# A helical minibinder against dTDP-3-amino-3,6-dideoxy-alpha-D-galactopyranose 3-N-acetyltransferase

An arginine projects from a loop of dTDP-3-amino-3,6-dideoxy-alpha-D-galactopyranose 3-N-acetyltransferase, offering a hydrocarbon stem for packing and a charged tip for hydrogen bonding. A 75-residue minibinder lays two helices across the surrounding surface. All structures and binding effects described here come from computation, and none has been measured.

Target sequence: MSEKKESSVINFISPKATIGKNVKIWHFAYVGDNTVVGNDVMIGSLTHVDYNVKIGNNCRIEGSVYIPPLTEIGNDVFIGPGTTFTNDPYPMSKRMIGVIVEDGAIIGGRSIIKAGVTIGKNSVIAMASVVTKDIPPDVVVMGHPARIKYSRSEYDVKKTNWDV

Starting binder: GRLEELMARIMSLHAQIQAVINEQIALMYIWEEENDTDEDNARFEELLAEYMSLQAQADSAMRQYVEQYEWEQNN

A model of the two together, with the target as the first chain:
Amino acid sequence: MSEKKESSVINFISPKATIGKNVKIWHFAYVGDNTVVGNDVMIGSLTHVDYNVKIGNNCRIEGSVYIPPLTEIGNDVFIGPGTTFTNDPYPMSKRMIGVIVEDGAIIGGRSIIKAGVTIGKNSVIAMASVVTKDIPPDVVVMGHPARIKYSRSEYDVKKTNWDV
Amino acid sequence: GRLEELMARIMSLHAQIQAVINEQIALMYIWEEENDTDEDNARFEELLAEYMSLQAQADSAMRQYVEQYEWEQNN
Repeated sequence: MSEKKESSVINFISPKATIGKNVKIWHFAYVGDNTVVGNDVMIGSLTHVDYNVKIGNNCRIEGSVYIPPLTEIGNDVFIGPGTTFTNDPYPMSKRMIGVIVEDGAIIGGRSIIKAGVTIGKNSVIAMASVVTKDIPPDVVVMGHPARIKYSRSEYDVKKTNWDV
Repeated sequence: GRLEELMARIMSLHAQIQAVINEQIALMYIWEEENDTDEDNARFEELLAEYMSLQAQADSAMRQYVEQYEWEQNN
């Protein structure tokens, strides 16, 4: 009887990265130099986490997400698949600046987040949104360009009703 | 072999996805200047649909790659 073999994962994790406990990094993902990933984090397939990124605890980052250098992601953050954070607040600029995603934020898939933006605590970015300006805490935004539509508490009620 | 073919397909799909995203980012900069048009917004929606199709193909190819890789490790 042959032994059951473990699944192989094909990814790149820089030896200069610091990876916490209970972290799953899927196939074809990349984690760059000096990036710090906390505990209980999932990083999906084809997701690129560049150098000098900070990711807190209990985050779920889905596949095909691009996280450029200097971006800071707090705790309890969800980032849906295909979401892209940009490097450069102005094309062809000489300087890069990261995005700040504060604790509890939910970023729907296929969103585009402009460099230098702060995504406020517990905010929700609906799927396929384009965010070009700071998002205050506890709101839901949607659209391209993204605009505030309703409160996080209303979102939480809608989610609870769906789950039941 | 098959793994090499699947890897080439994954890389090709990833490049196509990146091109779609880059065009959407270009549209974002136009909106920053408030010079967007109905055509630009329609183009964004087309690119979103194209992304969804390409991503589904990439997910399938990655799944096939992992399955083939694991089969070869066991056979």

The arginine, target R110, meets Q24 from the binder's first helix and L48 and Y51 from its second. Each mutant is compared with the current lead, initially this starting design.

## E32A/M62A

This pair of alanine substitutions leaves predicted binding essentially unchanged. In helix 1, A32 still touches target K114 and T132 but cannot form the glutamate's salt bridge to K114. In helix 2, A62 retains the methionine's contact with target F28 and loses S45 and L46. Neither long side chain appears essential, although opposing effects could cancel.

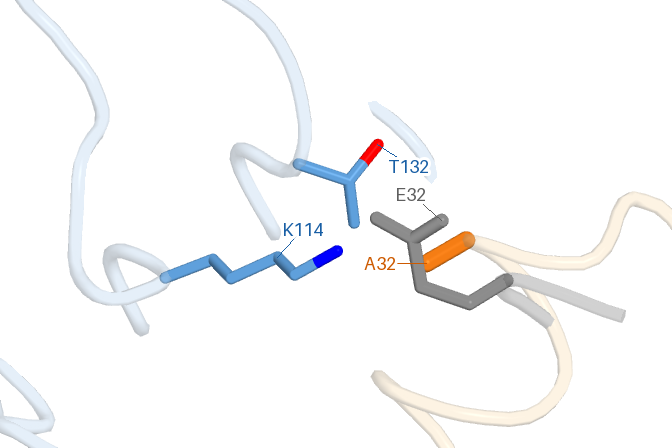
E32A beside target K114 and T132, with the old side chain gray, the new one orange and target residues blue. In every panel, a dashed line is a polar contact in that particular model; a bond that most other predictions lack is treated as absent in the text.

## V66H

Predicted affinity holds steady with V66H. The valine in helix 2 rests against target H27, and histidine extends that contact to W26. Touching another aromatic residue brings no evident benefit.

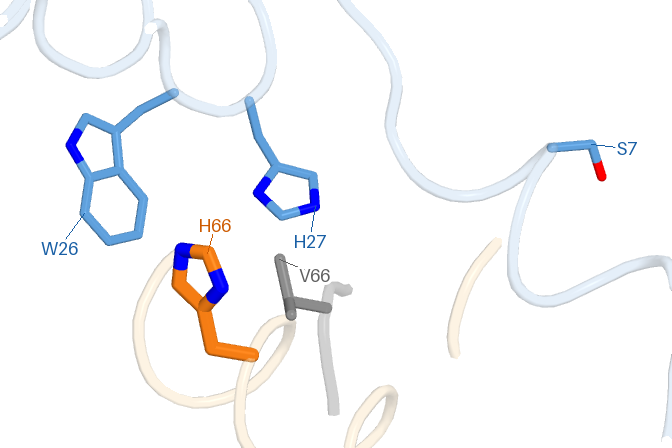
V66H with target S7, W26 and H27.

## M62R

The M62R mutant is predicted to bind about as well as the current lead. Arginine covers the same target residues as methionine: F28, S45 and L46. Its long stem plausibly replaces the methionine's packing while its charge stays within reach of water.

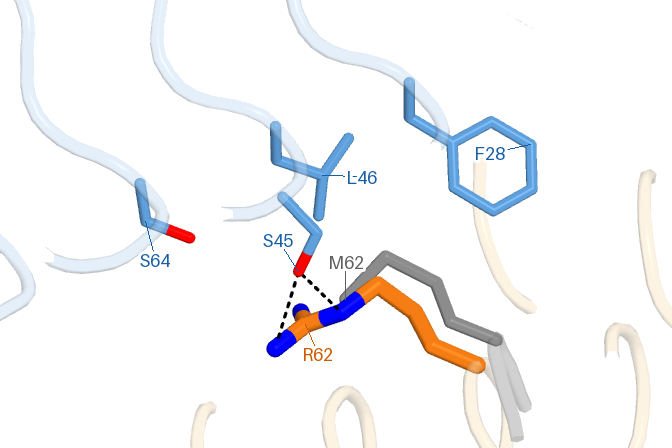
M62R with target F28, S45, L46 and S64.

## Q24I/V66F

With Q24I/V66F, predicted affinity decreases. In the current lead, Q24 hydrogen-bonds to target R110 and lies against I112, while binder V66 touches target H27. The mutant cannot be placed reliably on the target, so its contacts are unknown. Losing the glutamine's hydrogen-bonding group is one possible cause, but the effects of the two substitutions cannot be separated.

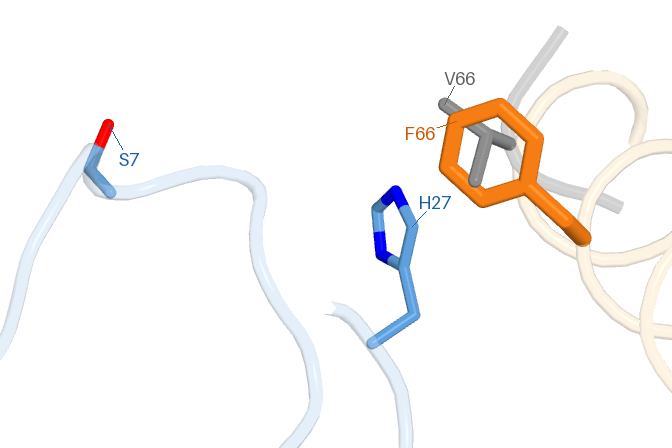
The V66F substitution with target S7 and H27.

## M28F

M28F reduces predicted binding. The methionine in helix 1 fits among target K114, V130 and T132, and no dependable bound arrangement emerges for the mutant. A flexible, unbranched side chain may follow this surface more easily than a rigid ring, even though both are hydrophobic.

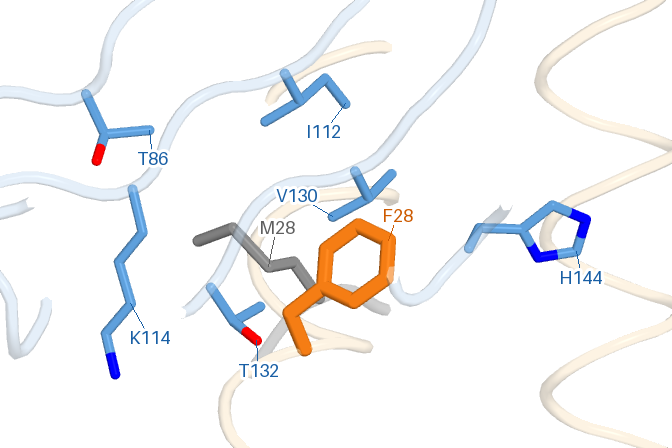
M28F among target residues including K114, V130 and T132.

## M7I

M7I makes little difference to predicted affinity. Near the beginning of helix 1, methionine touches target F28, whereas isoleucine touches target I10. One nonpolar contact replaces another, apparently at similar value.

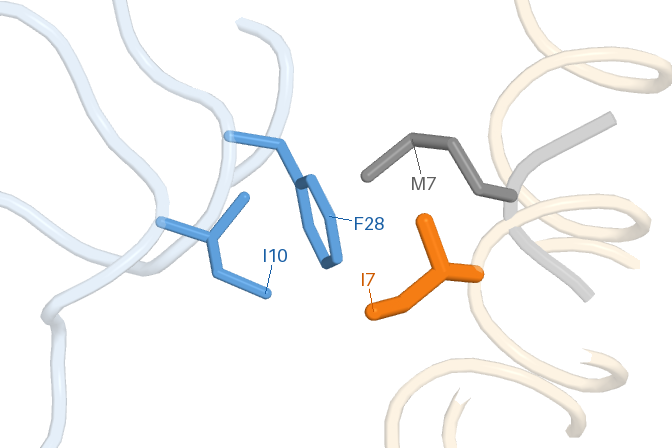
M7I with target I10 and F28.

## F44Y

Predicted binding is unchanged by F44Y. This helix 2 ring stays against target V130 and H144, and the added hydroxyl hydrogen-bonds to the backbone of A128. A hydroxyl must give up bonds with water to make such an interaction, which may explain the lack of a net gain.

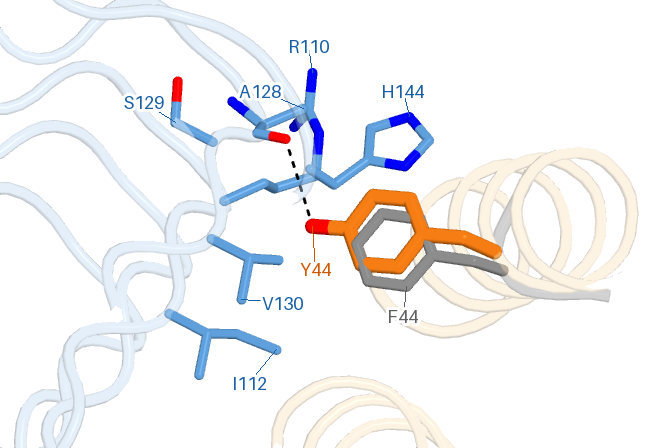
F44Y near target A128, V130 and H144.

## V66A

The V66A substitution has no appreciable effect on predicted affinity. Alanine loses the valine's contact with target H27 and finds no lasting replacement. Together with V66H, this suggests that position 66 contributes little. The starting design remains the current lead.

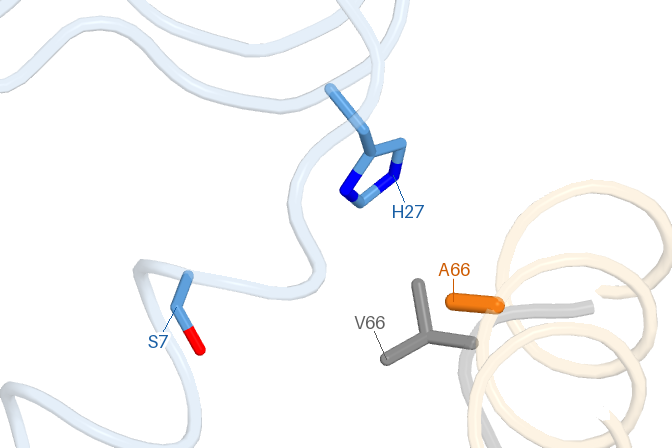
V66A with target S7 and H27.

## Y51Q

Predicted affinity increases with Y51Q. The tyrosine in helix 2 lies against target G82 and R110, whereas glutamine forms a hydrogen bond to R110. An amide oxygen is a good acceptor for arginine, and the slimmer side chain may also fit these loops better. Elsewhere, binder M52 comes against target R110, and binder N41 hydrogen-bonds to target H144, though that bond also appears in neutral mutants. Y51Q is carried forward.

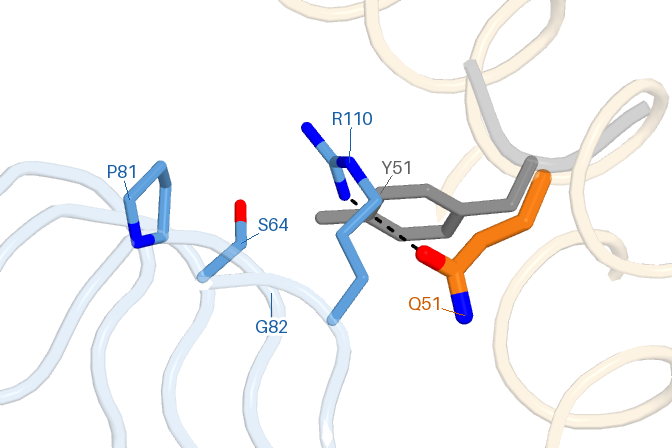
Y51Q with target S64, P81, G82 and R110.

## M52G/M62A

Adding M52G/M62A improves predicted binding. Both helix 2 positions give up packing: G52 only grazes target R110, and A62 keeps target F28 but loses S45 and L46. Binder Q55 also loses its hydrogen bond to target S64. In exchange, new hydrogen bonds join the binder's L48 backbone to target R110, and binder Q51 to the target's G82 backbone.

Removing bulk may let the helix settle more favorably against the loops, but neither substitution is tested alone. Both join Y51Q in the current lead.

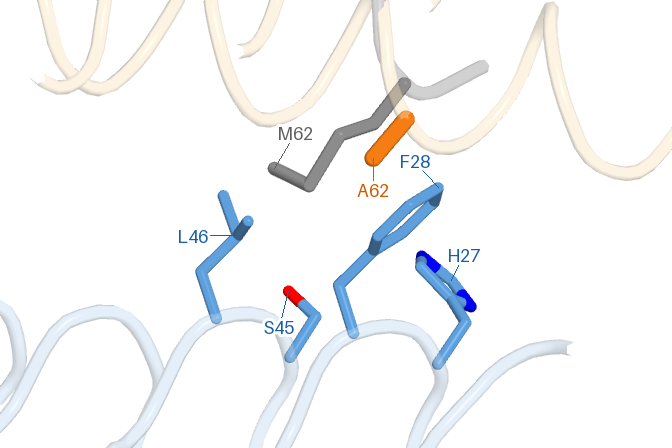
The M62A substitution with target H27, F28, S45 and L46.

## A62L

A62L leaves predicted affinity about where it is. Leucine keeps the alanine's contact with target F28 and reaches S45 and L46, as methionine does. Filling this largely nonpolar patch seems to be optional, and A62 stays.

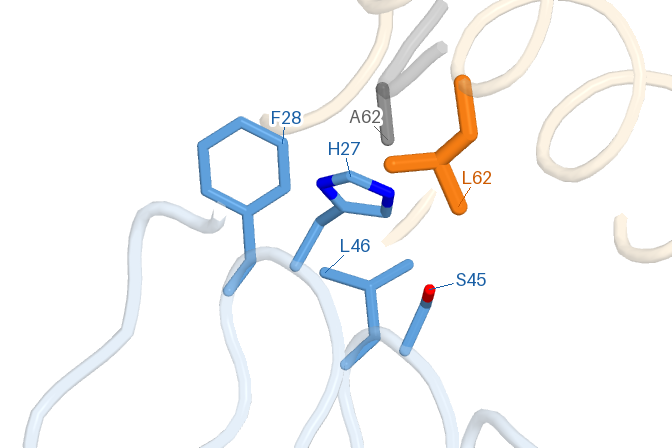
A62L with target H27, F28, S45 and L46.

## I25K

Predicted binding is reduced in the I25K mutant. The isoleucine in helix 1 contacts target T86 and I112, but lysine retains only T86. The likely cost is placing a charge where a branched hydrocarbon covers nonpolar surface.

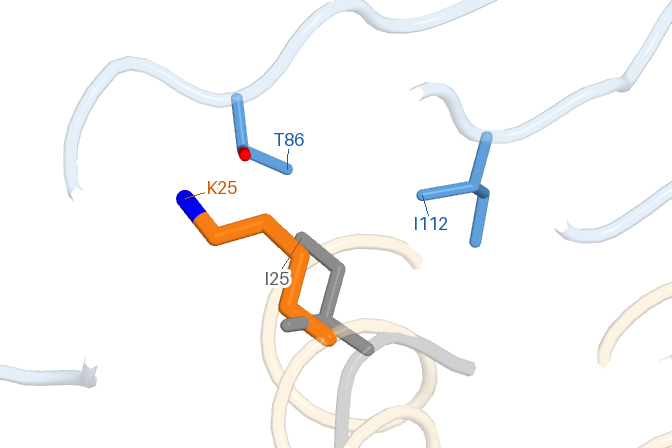
I25K with target T86 and I112.

## F44Y on the Y51Q/M52G/M62A background

In this setting, F44Y is again neutral for predicted binding. Tyrosine preserves the phenylalanine's contacts with target V130 and H144, this time without a hydrogen bond to A128. In both backgrounds, the ring appears sufficient without the hydroxyl, and F44 is retained.

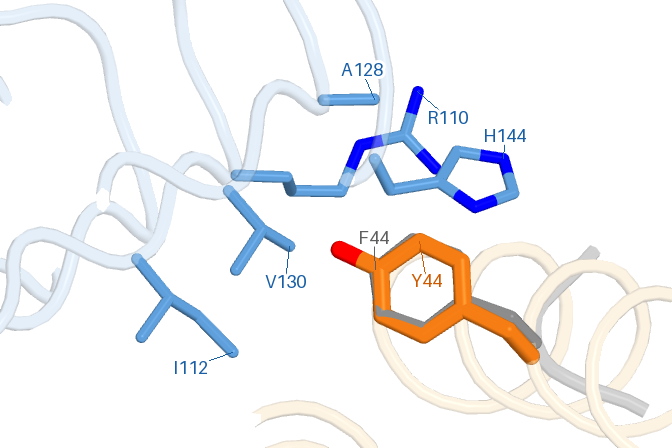
F44Y with target R110, I112, A128, V130 and H144.

## L48F

L48F decreases predicted affinity. The leucine in helix 2 touches target A128, and its backbone hydrogen-bonds to R110. Phenylalanine keeps both interactions and adds packing against target R110 and M127, so the contacts alone do not explain the loss. The larger ring may fit only with some strain.

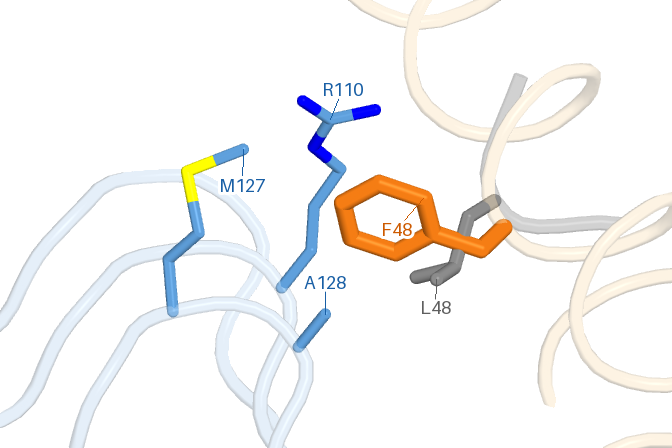
L48F with target R110, M127 and A128.

## Q51W

Predicted affinity decreases sharply with Q51W. Tryptophan spreads over target P81, G82 and R110, but the glutamine's hydrogen bond to the G82 backbone disappears. So does the bond between the binder's L48 backbone and target R110. As the comparison with tyrosine also suggests, this spot seems to favor a compact polar partner over a broad aromatic face.

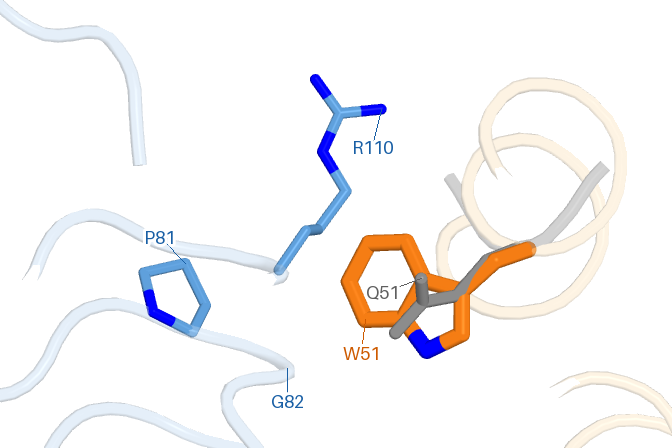
Q51W with target P81, G82 and R110.

## A62Q

A62Q greatly reduces predicted binding. Glutamine maintains the contact with target F28 and adds a hydrogen bond to S45, so the cause is not evident from the contacts. Its amide may be costly to bury beside target F28 and L46. Alanine, leucine and methionine would avoid that cost, and the longer arginine, tolerated in the starting design, may carry its polar end clear.

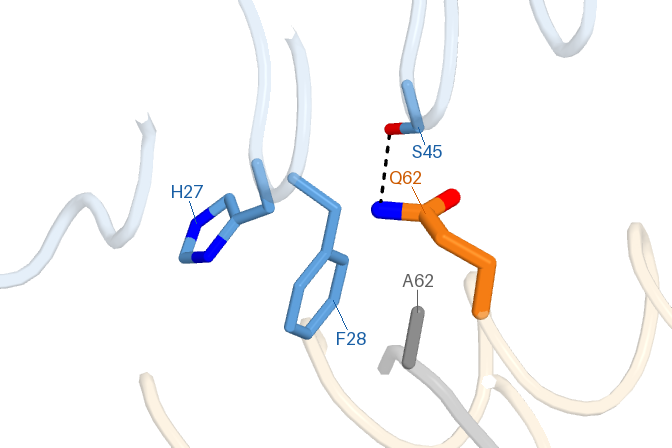
A62Q with target H27, F28 and S45.

## W31F

With W31F, predicted affinity increases substantially. The tryptophan near the end of helix 1 contacts target V130, H144 and P145, whereas phenylalanine touches only H144. Binder E34, in the adjoining loop, gains a salt bridge to R147 on a target strand. Meanwhile, binder I25 loses contact with target I112, and binder E45 loses its hydrogen bond to target H144.

The smaller ring may allow a shift that brings the charged pair together, although the contacts only partly explain so large a gain. This mutant becomes the current lead.

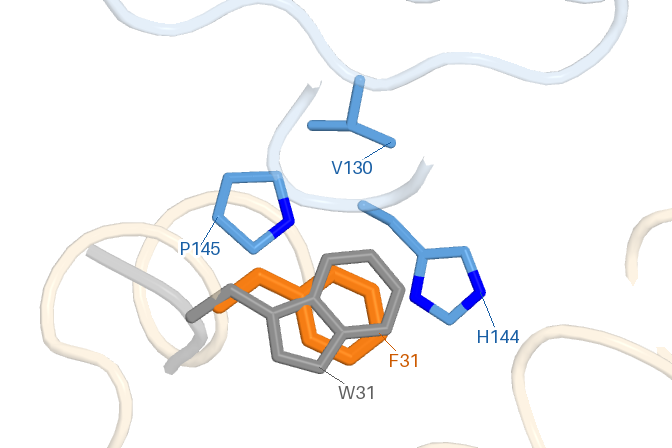
W31F with target V130, H144 and P145.

## Q55D

Q55D produces no clear change in predicted binding. The glutamine in helix 2 rests against target S64, while the shorter aspartate only brushes S64 and G82. This contact appears to matter little, and the substitution is not carried forward.

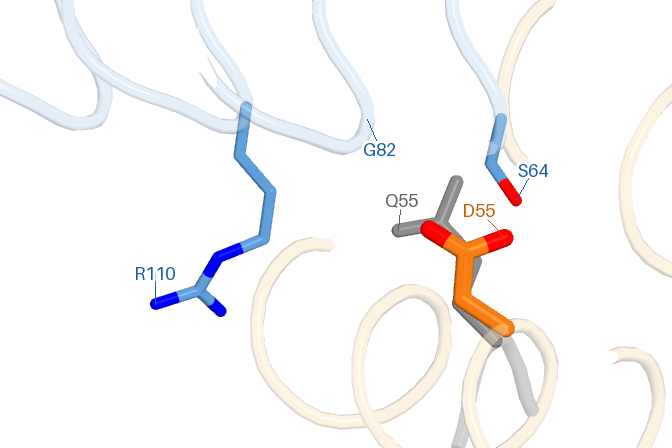
Q55D with target S64, G82 and R110.

## The W31F/Y51Q/M52G/M62A design

The best design of the series carries W31F/Y51Q/M52G/M62A. Its predicted binding is greatly improved over the start, and its interface is modelled with confidence.

Final binder: GRLEELMARIMSLHAQIQAVINEQIALMYIFEEENDTDEDNARFEELLAEQGSLQAQADSAARQYVEQYEWEQNN

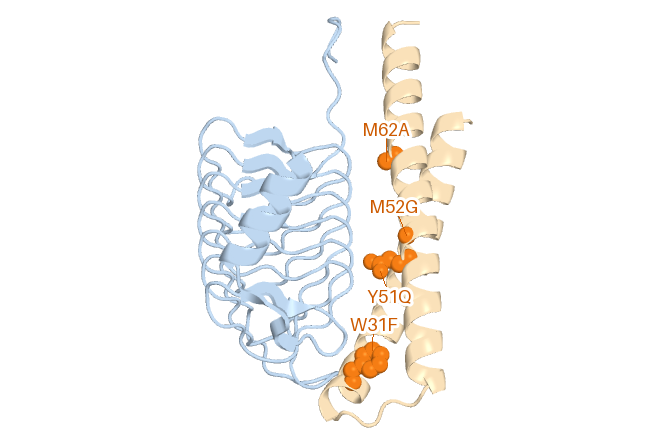
The final complex, with the target pale blue, the binder pale orange and side chains that differ from the start as orange spheres.

## What the target wants from a binder

Around target R110, the predictions favor hydrogen bonding and modest bulk. Glutamine at binder position 51 bonds to the target's G82 backbone, and leucine at 48 rests on target A128 while its own backbone engages the arginine. Glycine at 52 and alanine at 62 are favored as a pair.

Along target T86, V130 and H144, the preferred binder side chains are hydrophobic and closely sized: isoleucine at 25, methionine at 28, phenylalanine at 31, and phenylalanine or tyrosine at 44. Binder E34 complements target R147, and binder Q24 is prudent to keep, though neither is varied alone. Positions 7, 32, 55 and 66 show some tolerance for change.

The predictions argue against aromatic bulk at 28, 48 and 51, tryptophan at 31, lysine at 25 and glutamine at 62. On this surface, extra contacts do not reliably raise predicted affinity, and every improved mutant replaces a large side chain with a smaller one while new polar interactions form.